User: The target is a DUF192 domain-containing protein from Actinomycetota, and the binder is a nanobody, numbered sequentially along its chain.

Target: MPWLLLEEKVLSSIEIGSNKSFVGQSIHSEGESEETQLVMSTKLIHTFGKVESMDFVFLDESFKILEIKTLAPSRIRFSPLKTKSIVKTNEGNALRWGVQADDILEIRS

Starting nanobody: QVQLQESGGGLVQAGESLRLSCAASGGTINDYAVGWFRQAPGKEREFVASIRAGSDRTYAMDFVKGRFTISRDNSKNTLYLQMNSLKPEDTAVYYCAAGSPYRNLRSVEEVEYWGQGTQVTVSS

The two are predicted to dock like this:
């Protein structure tokens, strides 16, 4: 049961997801129950199949935040350069967590 | 379109304390990174302290660390700067500032909204 942390503060539980598409994307899974997921980076992120906005937290190889974006439903955007992984979560969570660019996140089991 | 209005400045003696307030309107203060900058006569505006959107995490410059405390009251939509042990070099116009919730508010380039400023004068 992994946890997402910032400087020893627990932000959320987090589920490790997977990516399958050549076109680029966030993981879409109708069967997933976890609000927050870590997915591998893709060139593109999207919110097709979503009815609400989503927050995307882009991370480099050291889990440093590069950028945070909120996308409305049925949108597609490029991932920032150097992105290695992405935290995908419901709109408003990144704000409630108080995370910012250059923060270094951690995942603990 | 948040609007920021500072108050609480004035003339004080060295060693005294002063509390600045910054009332926000047209937006929710907790949705922004917010902070204080200051500008002494003949100098460029410099960062003093900030607090993150959505949390109580704060940052302050070394020259004020331990003397100034930044805080936010979400129920009053107001940002504060408690300034203790004031020195003559703290004399400046103090500005309330707000910017993106997702970027550090530590330089003038990150500021999206400014208040009009409040004068603080510390006499020796």
């Amino acid at each position: 049961m992994p946890w997402l942390l910032l400087e020893e503060k627990v932000l959320s539980s987090i589920e490790i997801g997977s990516n399958k598409s050549f076109v680029g994307q966030s993981i879409h899974s109708e069967g997933e129950s976890e609000e927050t997921q870590l997915v591998m980076s893709t060139k593109l992120i999207h919110t097709f199949g979503k009815v609400e906005s989503m927050d995307f937290v882009f991370l480099d190889e050291s889990f440093k935040i590069l950028e945070i974006k909120t996308l409305a439903p049925s949108r597609i955007r490029f991932s920032p350069l150097k992105t290695k992984s992405i935290v995908k979560t419901n709109e408003g969570n990144a704000l409630r967590w108080g995370v910012q660019a250059d923060d270094i996140l951690e995942i603990r089991s | 379109q948040v609007q920021l209005q500072e108050s609480g400045g004035g003339l004080v003696q060295a060693g005294e304390s002063l509390r600045l307030s910054c009332a926000a309107s047209g937006g929710t203060i907790n949705d922004y990174a917010v902070g204080w900058f200051r500008q002494a006569p003949g100098k460029e505006r410099e960062f003093v302290a900030s607090i993150r959107a959505g949390s109580d995490r704060t940052y302050a410059m070394d020259f004020v660390k331990g003397r100034f405390t930044i805080s936010r009251d979400n129920s009053k939509n107001t940002l504060y700067l408690q300034m203790n042990s004031l020195k003559p070099e703290d004399t400046a116009v103090y500005y309330c500032a707000a910017g993106s919730p997702y970027r550090n508010l530590r330089s003038v380039e990150e500021v999206e909204y400014w208040g009009q400023g409040t004068q603080v004068t510390v006499s020796s």

How does it sit?

Advisor: Structures and effects here all come from computation, not from experiment. The nanobody lies against target residues A94 to D103, which run from a helix through a loop into a strand.

In CDR2, R52 forms a salt bridge with target D103, hydrogen bonds to the G98 backbone and to Q100, and rests against Q100. Binder R57 pairs with target E7. In CDR3, P101 lies against target L95, and the backbones of P101 and R103 hydrogen bond to target Q100. Binder Y102 packs against target I68 and A94 and makes a main-chain hydrogen bond with target A101.

User: The first trial combines R52Q, A53V and R103N. Besides the two arginines, it changes A53, which grazes target L95 and G98. What happens?

Advisor: Predicted affinity falls sharply, and the model finds no reliable placement for the nanobody. Losing the charge that pairs with target D103 is a plausible cause, but the three mutations cannot be separated here.

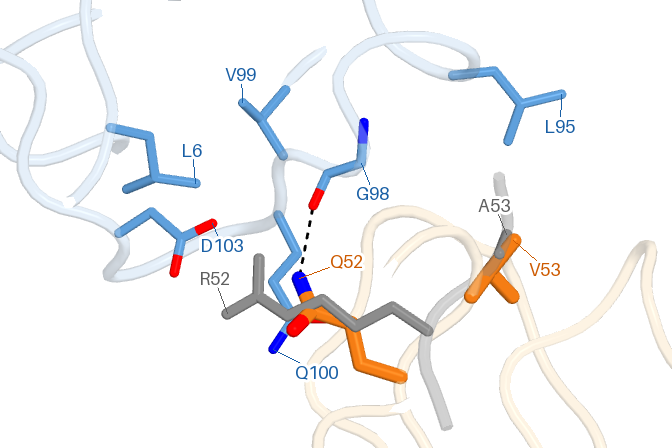
R52Q and A53V near target L95, G98, Q100 and D103, with old side chains gray, new ones orange and target residues blue. Only one of the repeated predictions is pictured each time, with dashes for its possible hydrogen bonds; the text goes by what most predictions agree on, which may be fewer bonds.

User: What about Y102S, replacing the ring that lies on target I68 and A94?

Advisor: It is expected to be a much weaker binder, with no dependable pose. Serine is probably too small and polar to cover that hydrophobic patch.

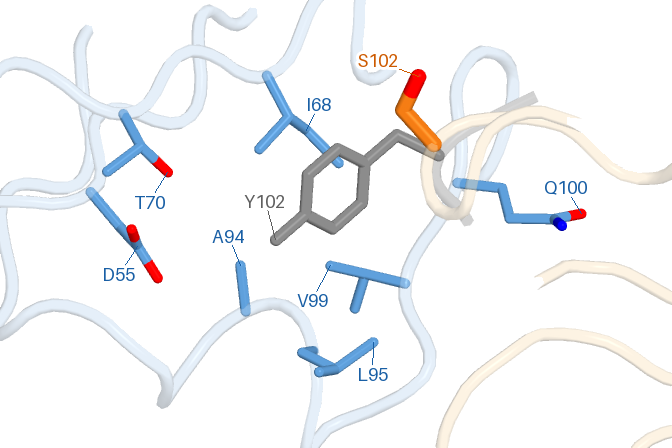
Y102S laid onto the earlier design's pose, near target I68, A94 and L95.

User: S55 in CDR2 only brushes target G98. What does S55V do?

Advisor: It is expected to enhance affinity greatly, and it becomes the template. Valine packs against G98. Glycine has no side chain, so its exposed backbone probably offers a surface that a compact nonpolar group can cover.

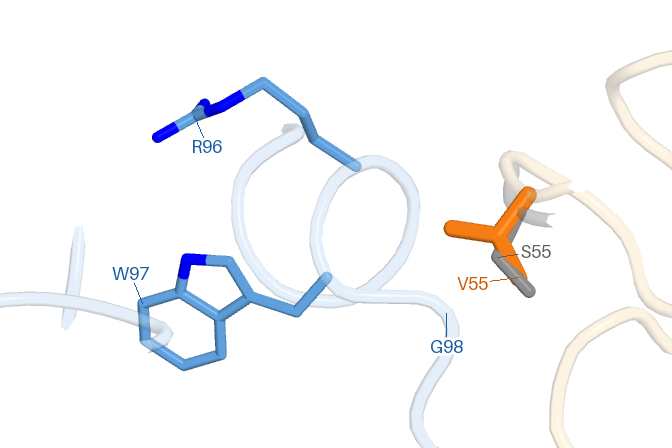
S55V beside target R96, W97 and G98.

User: And A33Y in CDR1, where alanine is in faint contact with target Q100?

Advisor: It is far less likely to bind, by the model, which cannot place it with confidence. A tyrosine ring may not fit so near Q100.

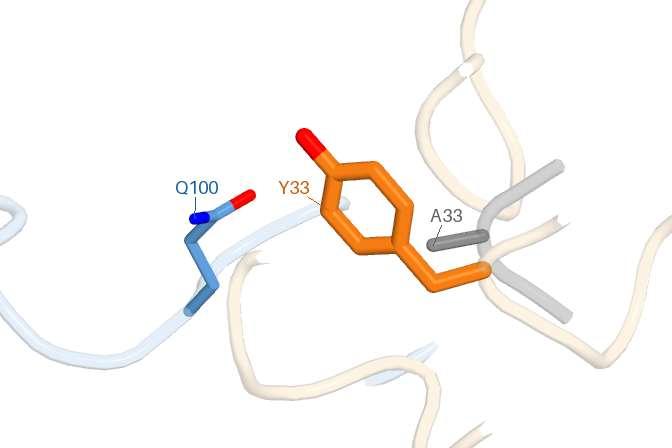
A33Y next to target Q100.

User: Binder R103 hydrogen bonds to target Q100 through its backbone. How does R103Q fare?

Advisor: Predicted affinity is about the same, so the template stays. Glutamine keeps the bond, as one would expect of a main-chain contact.

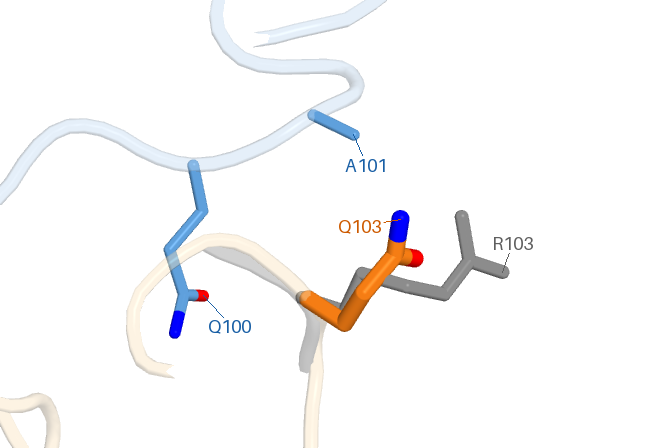
R103Q with target Q100 and A101.

User: Next come N30G, D31N and V34M in CDR1. N30 and D31 skim target L95, while V34 has no lasting contact.

Advisor: Together they are predicted to strengthen binding, and all three join V55 in the template. G30 and N31 still only skim L95, and M34 makes no persistent contact, so the interface doesn't explain the gain. Loop shape or the removed negative charge could matter, but no single mutation can be credited.

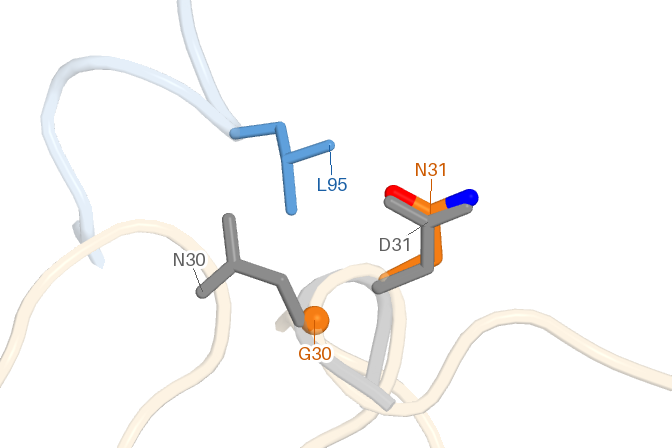
N30G and D31N near target L95.

User: What of R52I, P101S and R103Q together? In the template, R52 engages target G98, Q100 and D103, and the other two bond to Q100 by their backbones.

Advisor: The set is expected to reduce affinity severely, and no convincing pose emerges. R103Q was tolerated alone, so suspicion falls on the lost salt bridge, the lost rigidity of proline, or both.

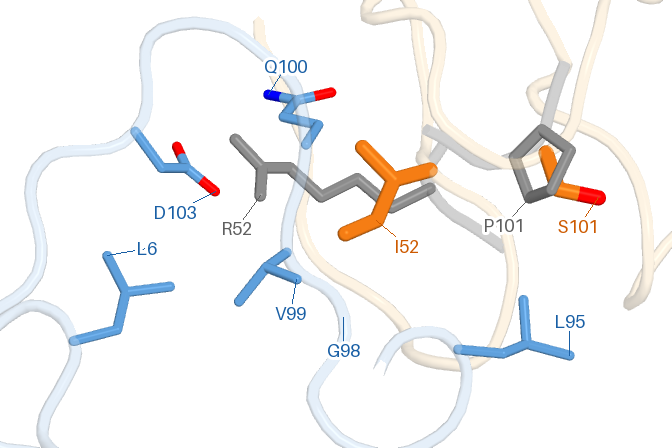
R52I and P101S around target L95, G98, Q100 and D103.

User: Y102F removes the hydroxyl from the ring on target I68 and A94. Does that register?

Advisor: Predicted binding is essentially unchanged, and tyrosine stays. Phenylalanine keeps the packing and the main-chain bond to target A101, and also reaches L95. The hydroxyl appears dispensable.

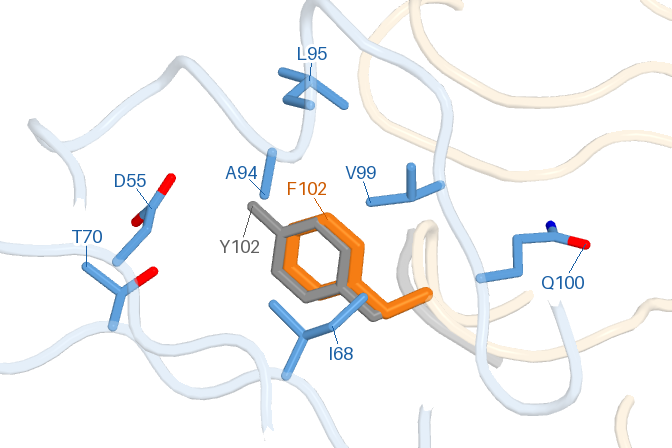
Y102F among target I68, A94 and L95.

User: N104 in CDR3 hydrogen bonds to the backbone of target A101. What happens with N104P?

Advisor: Predicted affinity rises, and P104 enters the template. Proline gives up the hydrogen bond and packs against A101 instead. Its ring suits a small nonpolar neighbor, and it may also stiffen CDR3 in a shape that fits.

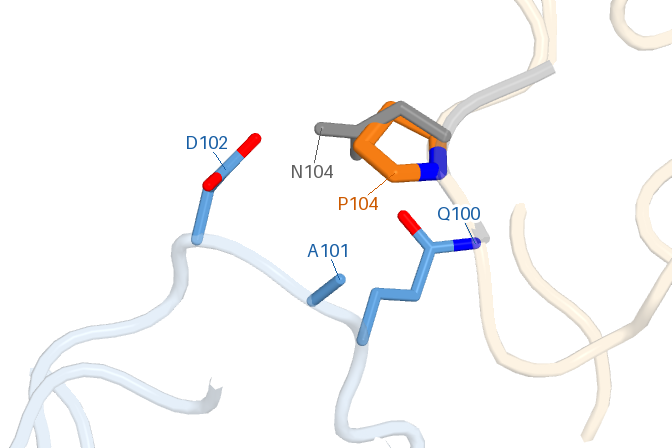
N104P beside target Q100, A101 and D102.

User: How about Y102T, again replacing the ring on target I68 and A94?

Advisor: It is predicted to weaken binding. Threonine keeps target I68 and the bond to A101 but no longer reaches A94, and binder P101 loses its bond to target Q100. Serine, threonine and phenylalanine together suggest that this site needs a broad nonpolar surface.

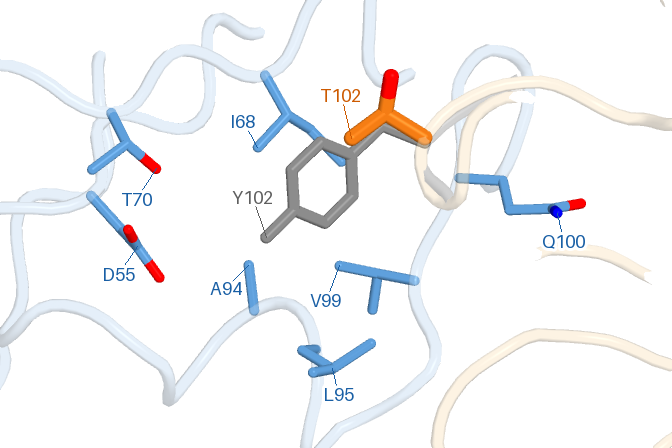
Y102T near target I68, A94 and Q100.

User: And R103V, at the arginine whose backbone bonds to target Q100?

Advisor: Expected affinity holds level, and arginine is retained. Valine preserves the bond just as glutamine does, so the side chain seems to contribute little.

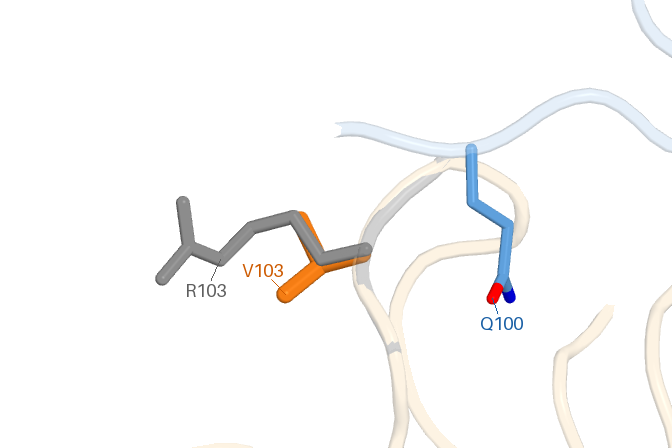
R103V next to target Q100.

User: The next trial has N31W, A33V and R52D. N31 lightly touches target L95, A33 lightly touches Q100, and R52 holds G98, Q100 and D103.

Advisor: This is expected to be a far weaker binder. W31 packs onto L95 and V33 still grazes Q100, but D52 makes only a hydrogen bond to Q100. Binder R57 also loses target E7, and binder P101 its bond to Q100. Putting a negative charge near target D103 is a likely problem, though each mutation's share is unknown.

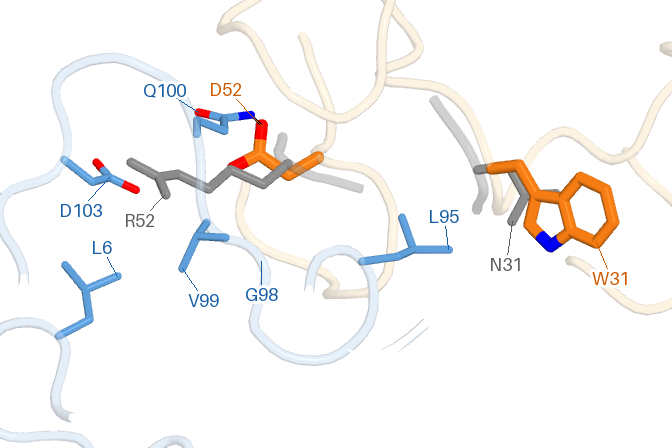
R52D and N31W with target L95, G98, Q100 and D103.

User: R57 forms a salt bridge with target E7. What does R57Q do?

Advisor: Predicted affinity hardly moves, and the template keeps R57. Glutamine makes no consistent target contact, so the bridge seems to add little, perhaps because water competes for those charges.

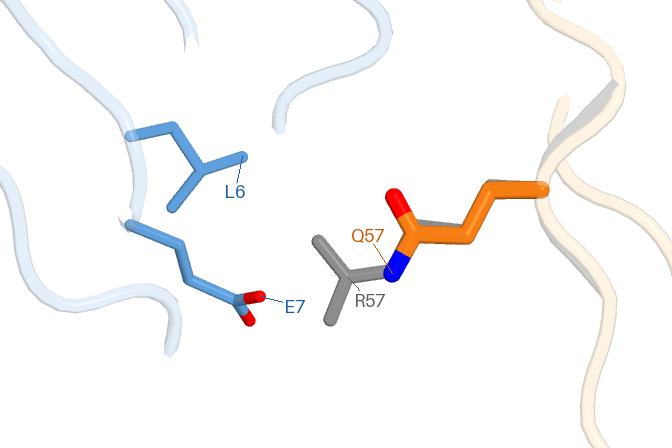
R57Q near target L6 and E7.

User: What about V55S, Y102F and P104N together? V55 sits on target G98, Y102 on I68 and A94, and P104 on A101.

Advisor: Predicted affinity drops steeply. S55 loses hold of G98, and N104 only brushes target Q100, A101 and D102. F102 adds contact with L95 and binder R52 regains a hydrogen bond to Q100, without making up the loss. Since Y102F was neutral alone, undoing the two earlier gains is the likely cause.

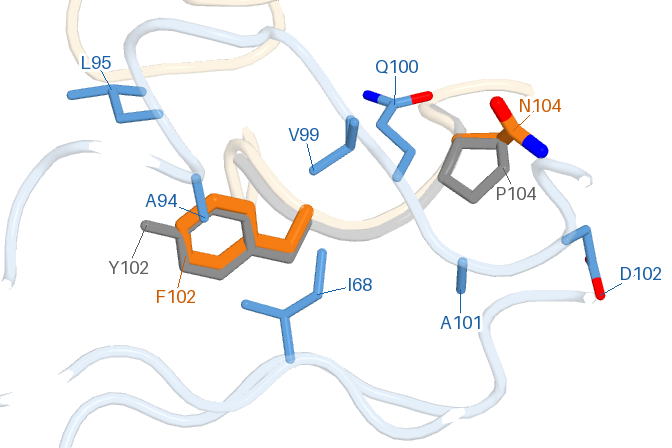
Y102F and P104N with target I68, A94, L95, Q100, A101 and D102.

User: And R52Q alone? The arginine bonds to the target G98 backbone, rests on Q100 and pairs with D103.

Advisor: It is predicted to weaken binding greatly. Glutamine keeps the G98 bond and the Q100 packing, and binder Y59 gains a hydrogen bond to Q100. The missing piece is the salt bridge, which points to the positive charge as the important feature.

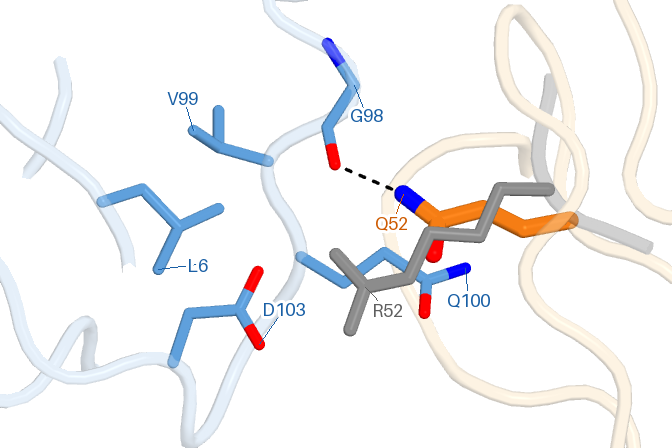
R52Q facing target G98, Q100 and D103.

User: How does R52L do against the same G98, Q100 and D103 site?

Advisor: It is much less likely to bind, by the model. Leucine packs against G98 and Q100 but can make neither of arginine's polar contacts. Binder R57 leaves target E7 for D103, apparently an inadequate substitute.

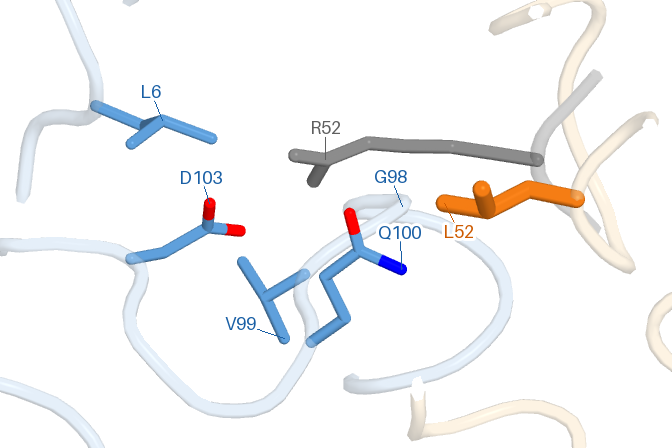
R52L facing target G98, Q100 and D103.

User: R52W puts a large ring in place of that arginine. What follows?

Advisor: A large reduction in affinity is expected. Tryptophan packs on target Q100 and hydrogen bonds to it, and binder Y102 reaches target L95, but the links to G98 and D103 are gone. Bulk seemingly cannot replace them.

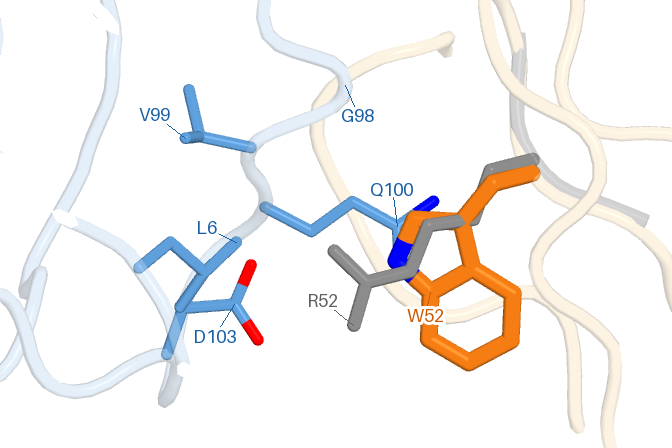
R52W facing target G98, Q100 and D103.

User: And R52F, exchanging the same arginine contacts for a plain aromatic ring?

Advisor: Predicted affinity falls a long way. Phenylalanine only packs on target Q100. Binder R57 abandons target E7 and takes over both the G98 backbone bond and the D103 salt bridge. That these fail to rescue it suggests the charge needs to come from position 52.

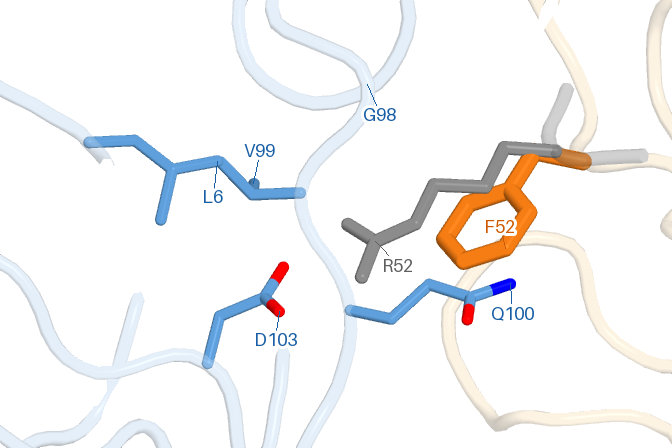
R52F facing target G98, Q100 and D103.

User: What does A33L do, where alanine just reaches target Q100?

Advisor: It is expected to reduce affinity. Leucine makes no more contact than alanine, and binder P101 and R103 both lose their backbone bonds to Q100. As with tyrosine, extra bulk probably crowds this part of the interface.

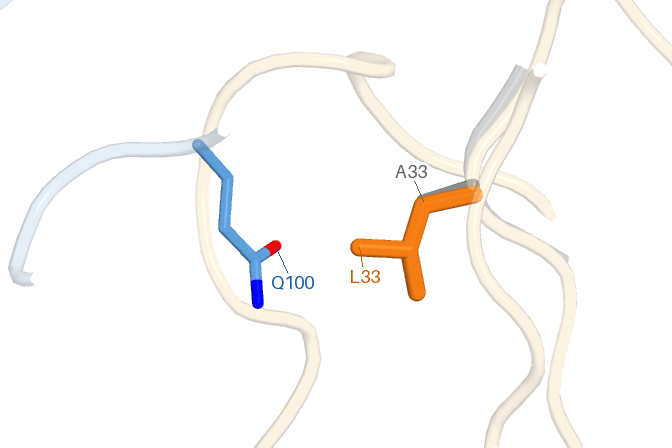
A33L next to target Q100.

User: Which design is best overall?

Advisor: The template carrying N30G, D31N, V34M, S55V and N104P. It is predicted to be a far stronger binder than the start, with a confidently modelled interface.

Final nanobody: QVQLQESGGGLVQAGESLRLSCAASGGTIGNYAMGWFRQAPGKEREFVASIRAGVDRTYAMDFVKGRFTISRDNSKNTLYLQMNSLKPEDTAVYYCAAGSPYRPLRSVEEVEYWGQGTQVTVSS

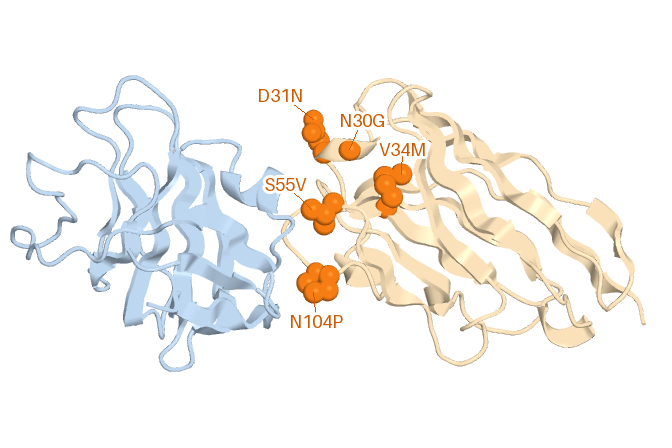
The whole final complex, target pale blue and binder pale orange, with side chains that differ from the start as orange spheres.

User: So what does this target want from a binder?

Advisor: The predictions favor a binder that grips the stretch from target A94 to D103. They call for arginine at binder position 52, pairing with target D103 and bonding to the G98 backbone, and an aromatic ring at 102, tyrosine or phenylalanine, over target I68 and A94. Compact nonpolar residues help alongside: valine at 55 against target G98 and proline at 104 against target A101. The CDR1 combination of G30, N31 and M34 is favored as a group.

The CDR3 backbone should keep its bonds to target Q100 and A101, while the side chains at binder 57 and 103 have some latitude. The predictions disfavor uncharged replacements for R52, small polar residues at 102, and bulky residues at 33, where alanine seems to leave room for target Q100.